Mutating a nanobody against ribosomal protein uL23

A tryptophan in a C-terminal loop was the most distinctive residue of the site, an aromatic ring flanked by leucine and lysine. The target was large ribosomal subunit protein uL23 from the Microgenomates group, and the binder was a nanobody. All structures and binding effects were computed, and none was tested experimentally.

Target sequence: MLLKAVITEKTMREAKDKRYTFAVTLASTKPEIKRLVENMFGVNVIKVQTLVMPGKSRRSRRMGAETRANDWKKAVVQINSKQSIDLWKKD

Starting nanobody: QVQLVESGGGSVQAGGSLRLSCAASGQISSITRMGWFRQAPGKEREGVAALLLEVRIAYYADSVKGRFTVSLDNAKNTVYLQMNSLKPEDTALYYCAALVPRRRGGELTSTYNYWGQGTQVTVSA

Numbering ran sequentially along each chain, without an antibody scheme. In the starting model, the nanobody's framework and binding loops (CDRs) met target Trp88 and its neighbors, the helix carrying Asn39 and Met40, and the N-terminal region. A script chose the mutations, applying each set to the best nanobody so far, called the parent sequence.

1. Mutating glutamate 107 to leucine likely made the nanobody a tighter binder than the parent sequence. In CDR3, Glu107 had only grazed target Asn44 and Gln83, whereas leucine lay against target Asn80 and Lys82. Binder Ile57 also reached target Leu2. The added packing may have helped in this background, and the mutation was carried forward.

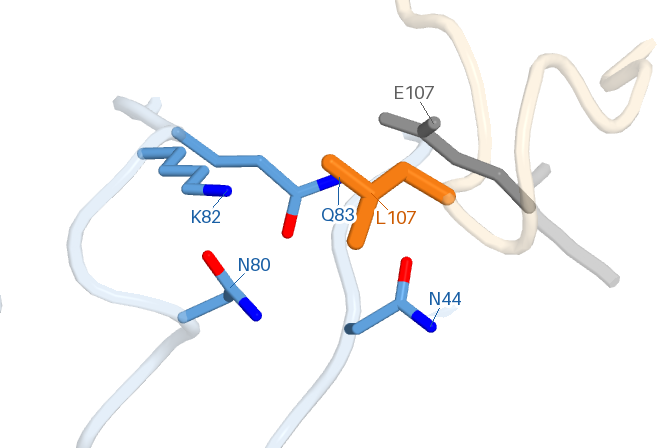
Glutamate 107 to leucine near target Asn44, Asn80, Lys82 and Gln83, with the old side chain gray, the new one orange and the target blue. Here and below, any dashes link polar atoms that lie close in one sampled model; the description keeps to bonds found in a majority of the models.

2. Our calculations indicated that arginine 33 to isoleucine, leucine 52 to lysine and valine 55 to leucine together strongly disfavored complex formation. No reliable pose emerged. In CDR1, Arg33 had hydrogen-bonded to the backbone of target Met40 and Leu87, which an isoleucine side chain cannot do. In CDR2, Leu52 had covered target Met40 and Phe41, an unwelcoming surface for a charge, and Val55 had touched target Met1, Leu2 and Met40. The individual effects were inseparable, and the parent stayed.

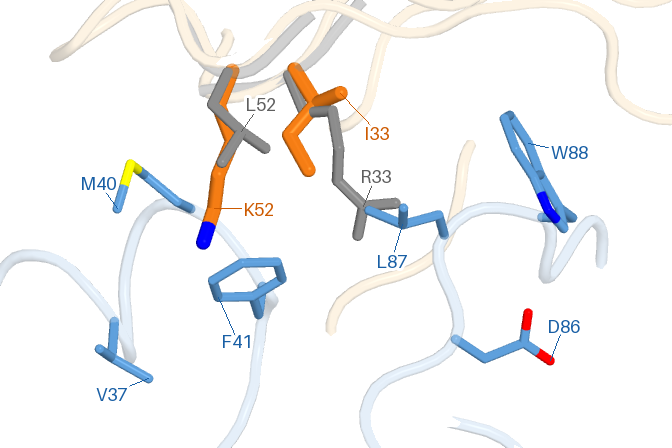
Arginine 33 to isoleucine and leucine 52 to lysine, overlaid on the parent's pose near target Met40, Phe41 and Leu87.

3. For threonine 109 to lysine with threonine 111 to alanine, the outcome was a binder likely tighter than the parent sequence. Both threonine and lysine at CDR3 position 109 merely brushed target Gly42. Ala111 kept threonine's contact with target Asp91 and traded Lys90 for Lys89. Binder Pro101 gained target Asn39, while binder Leu107 lost its packing against target Asn80. These shifts did not clearly explain the gain. Both mutations were kept.

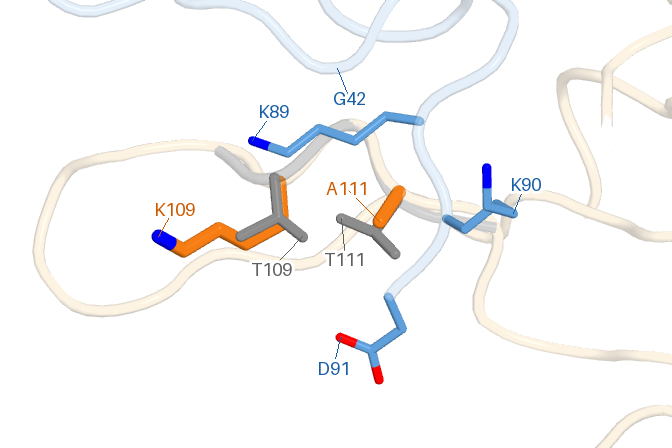
Threonine 109 to lysine and threonine 111 to alanine, with target Gly42, Lys89, Lys90 and Asp91.

4. Introducing leucine 108 to isoleucine gave no real shift in predicted binding. This CDR3 side chain still rested against target Glu38, Gly42 and Val43, now adding Asn44, and its backbone still hydrogen-bonded to target Asn44 and Gln83. A hydrophobic residue of equal size apparently served equally well. The parent retained leucine.

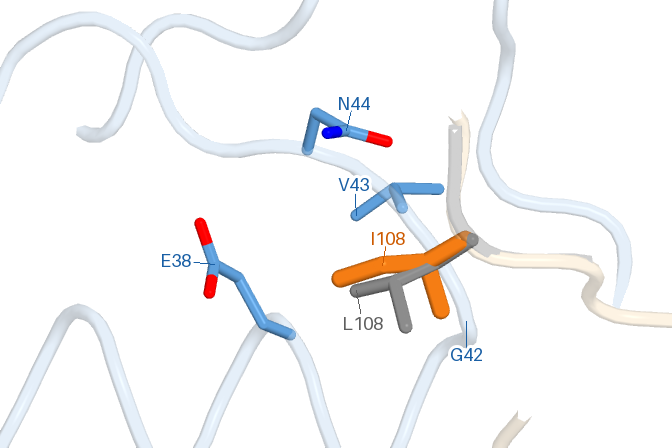
Leucine 108 to isoleucine among target Glu38, Gly42, Val43 and Asn44.

5. Glutamate 54 to asparagine, leucine 107 to lysine and tyrosine 112 to phenylalanine likely made the binder looser than the parent sequence. Asn54 lost glutamate's salt bridge to target Arg35, and Lys107 found no lasting partner. In CDR3, Phe112 stayed against target Trp88 but, lacking a hydroxyl, gave up the hydrogen bond to the target's Leu87 backbone. Binder Tyr59 picked up a bond there, while binder Thr32 let go of target Asn39. The lost polar contacts may have outweighed the gains, and the set was dropped.

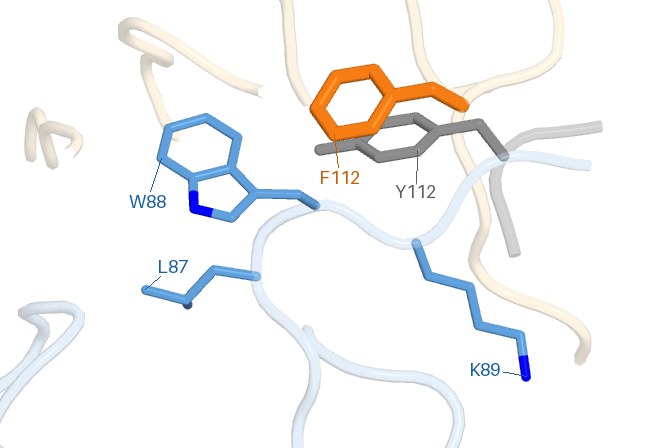
Tyrosine 112 to phenylalanine beside target Leu87, Trp88 and Lys89.

6. The calculations indicated that serine 110 to tyrosine strongly disfavored association with the target. Ser110 of CDR3 had sat against target Gly42. The much larger tyrosine also reached target Phe41 and Asn39, hydrogen-bonding to the latter's backbone. However, binder Thr32 lost both its bond and its packing with that same asparagine, so the new contacts may have displaced more useful ones. Serine stayed.

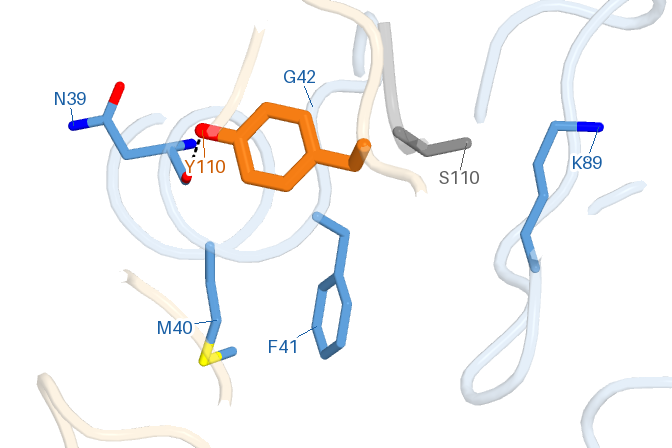
Serine 110 to tyrosine near target Asn39, Phe41 and Gly42.

7. The variant with isoleucine 57 to glutamate and leucine 107 to glutamate came out likely on par with the parent sequence. Glu57 in CDR2 gave up packing against target Leu2 and Ala5 and only skimmed Lys4. Position 107 remained marginal, and binder Arg103 formed a salt bridge with target Glu38. Either the lost packing mattered little or the gain offset it. Neither mutation was adopted.

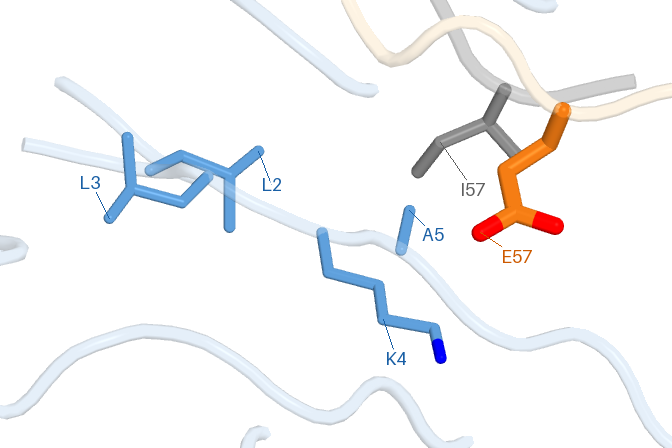
Isoleucine 57 to glutamate alongside target Leu2, Leu3, Lys4 and Ala5.

8. Introducing valine 55 to methionine and tyrosine 59 to phenylalanine brought a decline in predicted binding. Met55 touched target Leu2 and Met40, as valine had. Phe59, also in CDR2, kept target Ile7 and Leu87 but lost Met12. A salt bridge appeared between binder Arg103 and target Glu38. The ring's shorter reach without its hydroxyl may have contributed, although methionine could not be excluded. The pair was discarded.

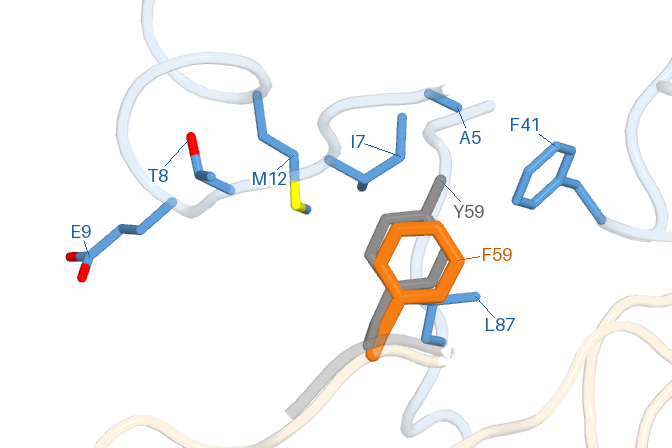
Tyrosine 59 to phenylalanine near target Ile7, Met12 and Leu87.

9. Alanine 50 to methionine, glutamate 54 to aspartate and serine 110 to leucine likely made the binder much looser than the parent sequence. The complex could not be modeled with confidence. Ala50 of CDR2 had lain against target Trp88 and Ser110 against target Gly42, so larger side chains may have crowded either spot. Aspartate also shortened the acid that had reached target Arg35. The parent was unchanged.

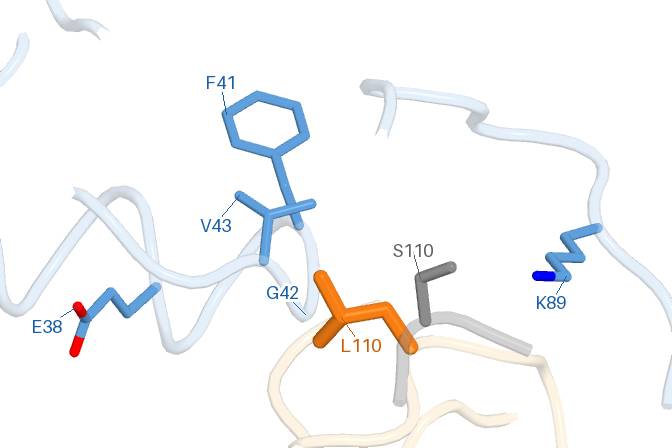
Serine 110 to leucine, superimposed on the parent's pose near target Phe41, Gly42 and Val43.

10. By our calculations, isoleucine 57 to valine with serine 110 to glycine strongly disfavored complex formation. Val57 lost target Leu2 and scarcely reached Leu3 and Ala5. Gly110 replaced packing against target Gly42 with a backbone hydrogen bond. Although new polar contacts formed with target Asp86 and Asp91, binder Gly106 and Leu108 lost their respective contacts with target Asn44 and Val43. Glycine's flexibility may have unsettled CDR3, but its effect was not isolated. Both mutations were set aside.

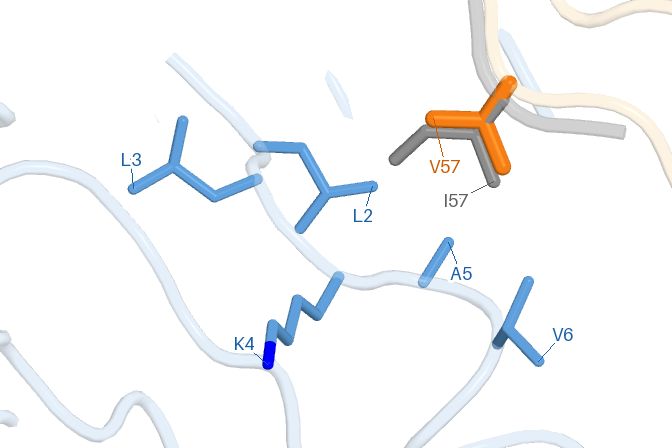
Isoleucine 57 to valine beside target Leu2, Leu3 and Ala5.

11. For threonine 32 to asparagine, the outcome was a binder likely far looser than the parent sequence. This CDR1 position kept its hydrogen bond to the backbone of target Asn39 but no longer packed against that residue, and neither did binder Pro101. Binder Gly106 lost its bond to target Asn44, while CDR3 gained contacts with target Asp91. Threonine's compact, branched shape seemed to supply a fit that hydrogen bonding alone could not. Threonine remained.

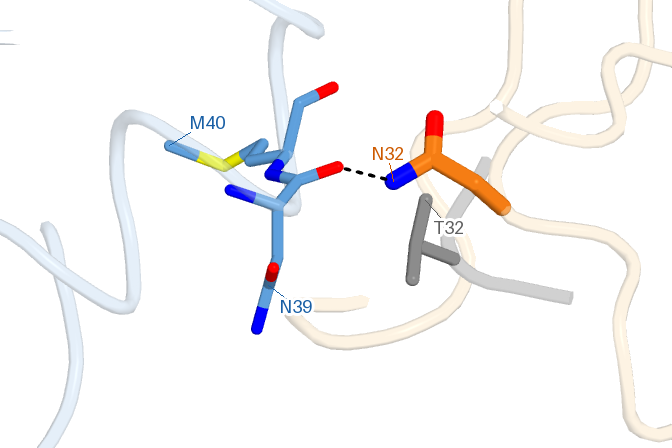
Threonine 32 to asparagine facing target Asn39 and Met40.

12. Introducing leucine 108 to valine lowered predicted binding. Valine preserved the backbone bonds to target Asn44 and Gln83 and touched Gly42, Val43 and Asn44, but fell short of target Glu38. Binder Arg33 also lost its bond to target Leu87. Since isoleucine had reached Glu38 and been tolerated, side-chain length probably mattered more than branching. Leucine was kept.

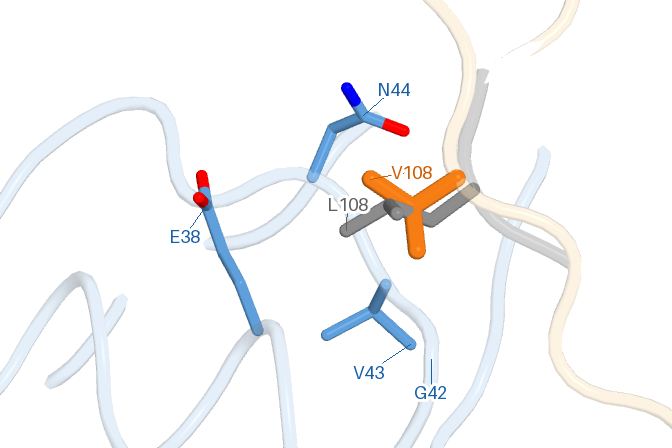
Leucine 108 to valine with target Glu38, Gly42, Val43 and Asn44.

13. Leucine 52 to isoleucine, leucine 108 to glutamine and tyrosine 112 to isoleucine likely left the binder far looser than the parent sequence. No dependable pose was found. The mutations reshaped the side chain over target Met40 and Phe41, put a polar amide beside target Val43, and removed the ring and hydroxyl that had engaged target Trp88 and Leu87. Any of these could have been responsible, and none was retained.

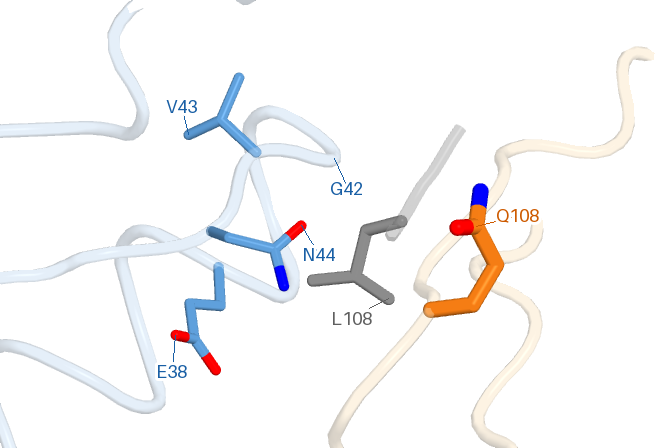
Leucine 108 to glutamine, placed on the parent's pose near target Glu38, Gly42, Val43 and Asn44.

14. Our calculations indicated that tyrosine 59 to arginine with proline 101 to threonine weighed heavily against complex formation. The binding geometry was left uncertain. Tyr59 had nestled among target Ile7, Met12 and Leu87, nonpolar neighbors that might suit arginine poorly. Pro101 had touched target Asn39, and its ring may also have stiffened CDR3. The parent stood.

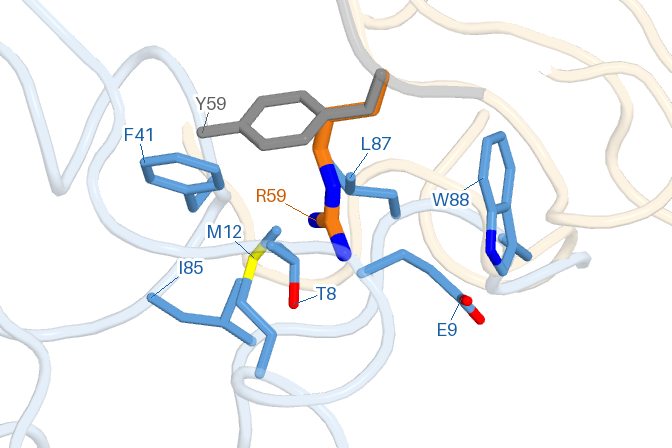
Tyrosine 59 to arginine, overlaid on the parent's pose near target Glu9, Met12 and Leu87.

15. The variant carrying arginine 33 to glutamate, tyrosine 59 to methionine and arginine 102 to valine came out likely much looser than the parent sequence. It yielded no trustworthy pose. Glutamate could not donate arginine's hydrogen bonds to the backbone of target Met40 and Leu87, and methionine removed the ring beside target Ile7 and Met12. Arg102 of CDR3 had held no persistent contact, making the other two mutations likelier causes. All were dropped.

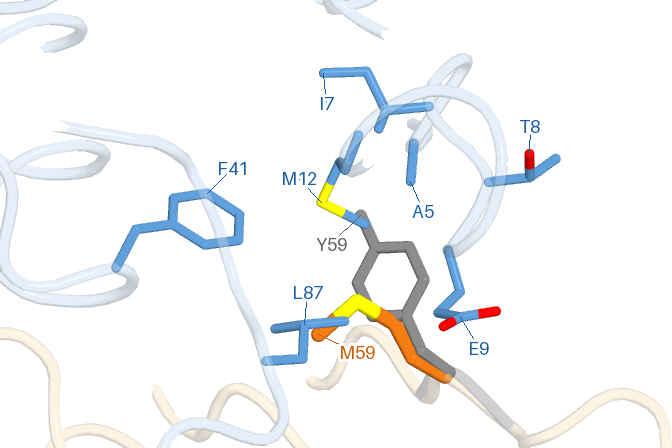
Tyrosine 59 to methionine, set on the parent's pose near target Ile7, Met12 and Leu87.

16. Introducing tyrosine 59 to lysine, arginine 103 to leucine and leucine 107 to phenylalanine produced a steep decline in predicted binding. Again the placement was unresolved. Arg103 had only grazed target Glu38 and Asn44, and Leu107 was similarly peripheral. Suspicion therefore fell on replacing the well-packed Tyr59 ring with a flexible, charged chain, though this was not tested alone. The parent was retained.

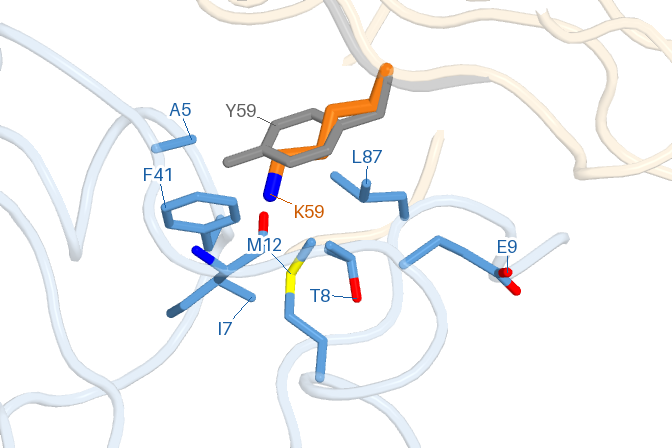
Tyrosine 59 to lysine, superimposed on the parent's pose near target Ile7, Met12 and Leu87.

17. Leucine 99 to phenylalanine, arginine 104 to glutamate and leucine 107 to glutamate likely made the binder tighter than the parent sequence. Leu99 of CDR3 had hardly reached target Asn39, Met40 and Gly42, whereas phenylalanine settled against target Phe41 and Gly42. Position 104 had no stable contact before or after, and Glu107 only brushed target Asn44 and Gln83. The new aromatic packing was the most plausible explanation, but it was not isolated. All three mutations were carried forward.

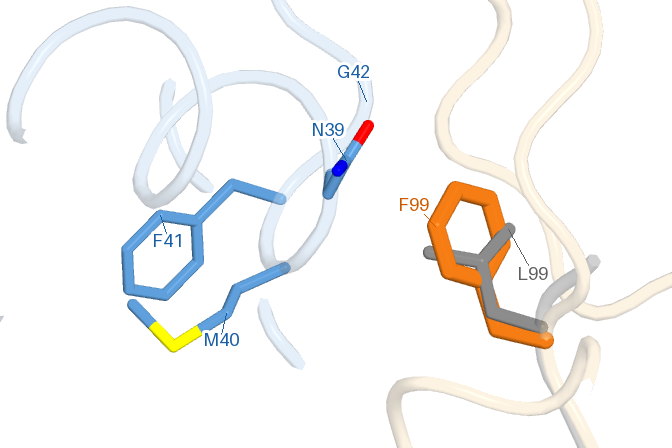
Leucine 99 to phenylalanine near target Asn39, Met40, Phe41 and Gly42.

The design from trial 17 was the best overall, predicted to bind far better than the start, with moderate confidence in its interface. It differed at Phe99, Glu104, Lys109 and Ala111, position 107 having returned to glutamate.

Final nanobody: QVQLVESGGGSVQAGGSLRLSCAASGQISSITRMGWFRQAPGKEREGVAALLLEVRIAYYADSVKGRFTVSLDNAKNTVYLQMNSLKPEDTALYYCAAFVPRREGGELKSAYNYWGQGTQVTVSA

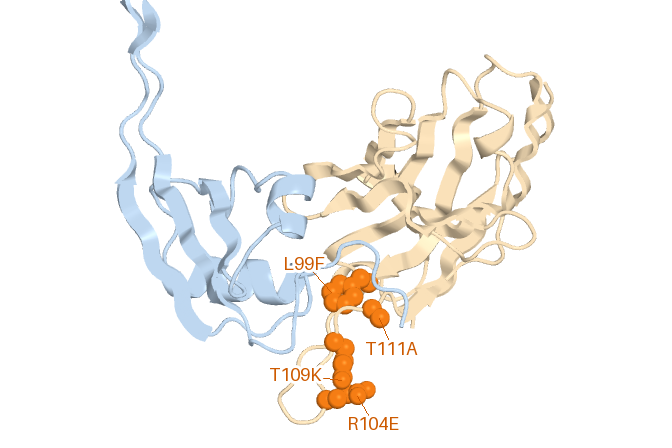
The final complex, with the target pale blue, the binder pale orange and side chains differing from the start as orange spheres.

The predictions favored nonpolar packing combined with hydrogen bonds to the target's backbone. Around target Leu87 and Trp88, the preferred binder offered a small Ala50, framework Phe37, and both the ring and hydroxyl of Tyr112, with Ala111 along the adjoining tail. Along target Asn39 to Gly42, it supplied a compact hydroxyl side chain at 32, a long hydrogen-bond donor at 33, hydrophobic Leu52 and aromatic Phe99. Binder position 108 needed the reach of leucine or isoleucine toward target Glu38, and position 59 fared best as tyrosine against target Met12 and Leu87.

The predictions argued against asparagine at binder position 32, valine at 108 and tyrosine at 110, each tested alone. Every variant replacing Arg33, Leu52, Glu54, Tyr59, Ser110 or Tyr112 also fared worse, although mostly in combinations. Charge was accommodated at the binder's peripheral positions 104, 107 and 109, but appeared best kept away from the target's hydrophobic patches.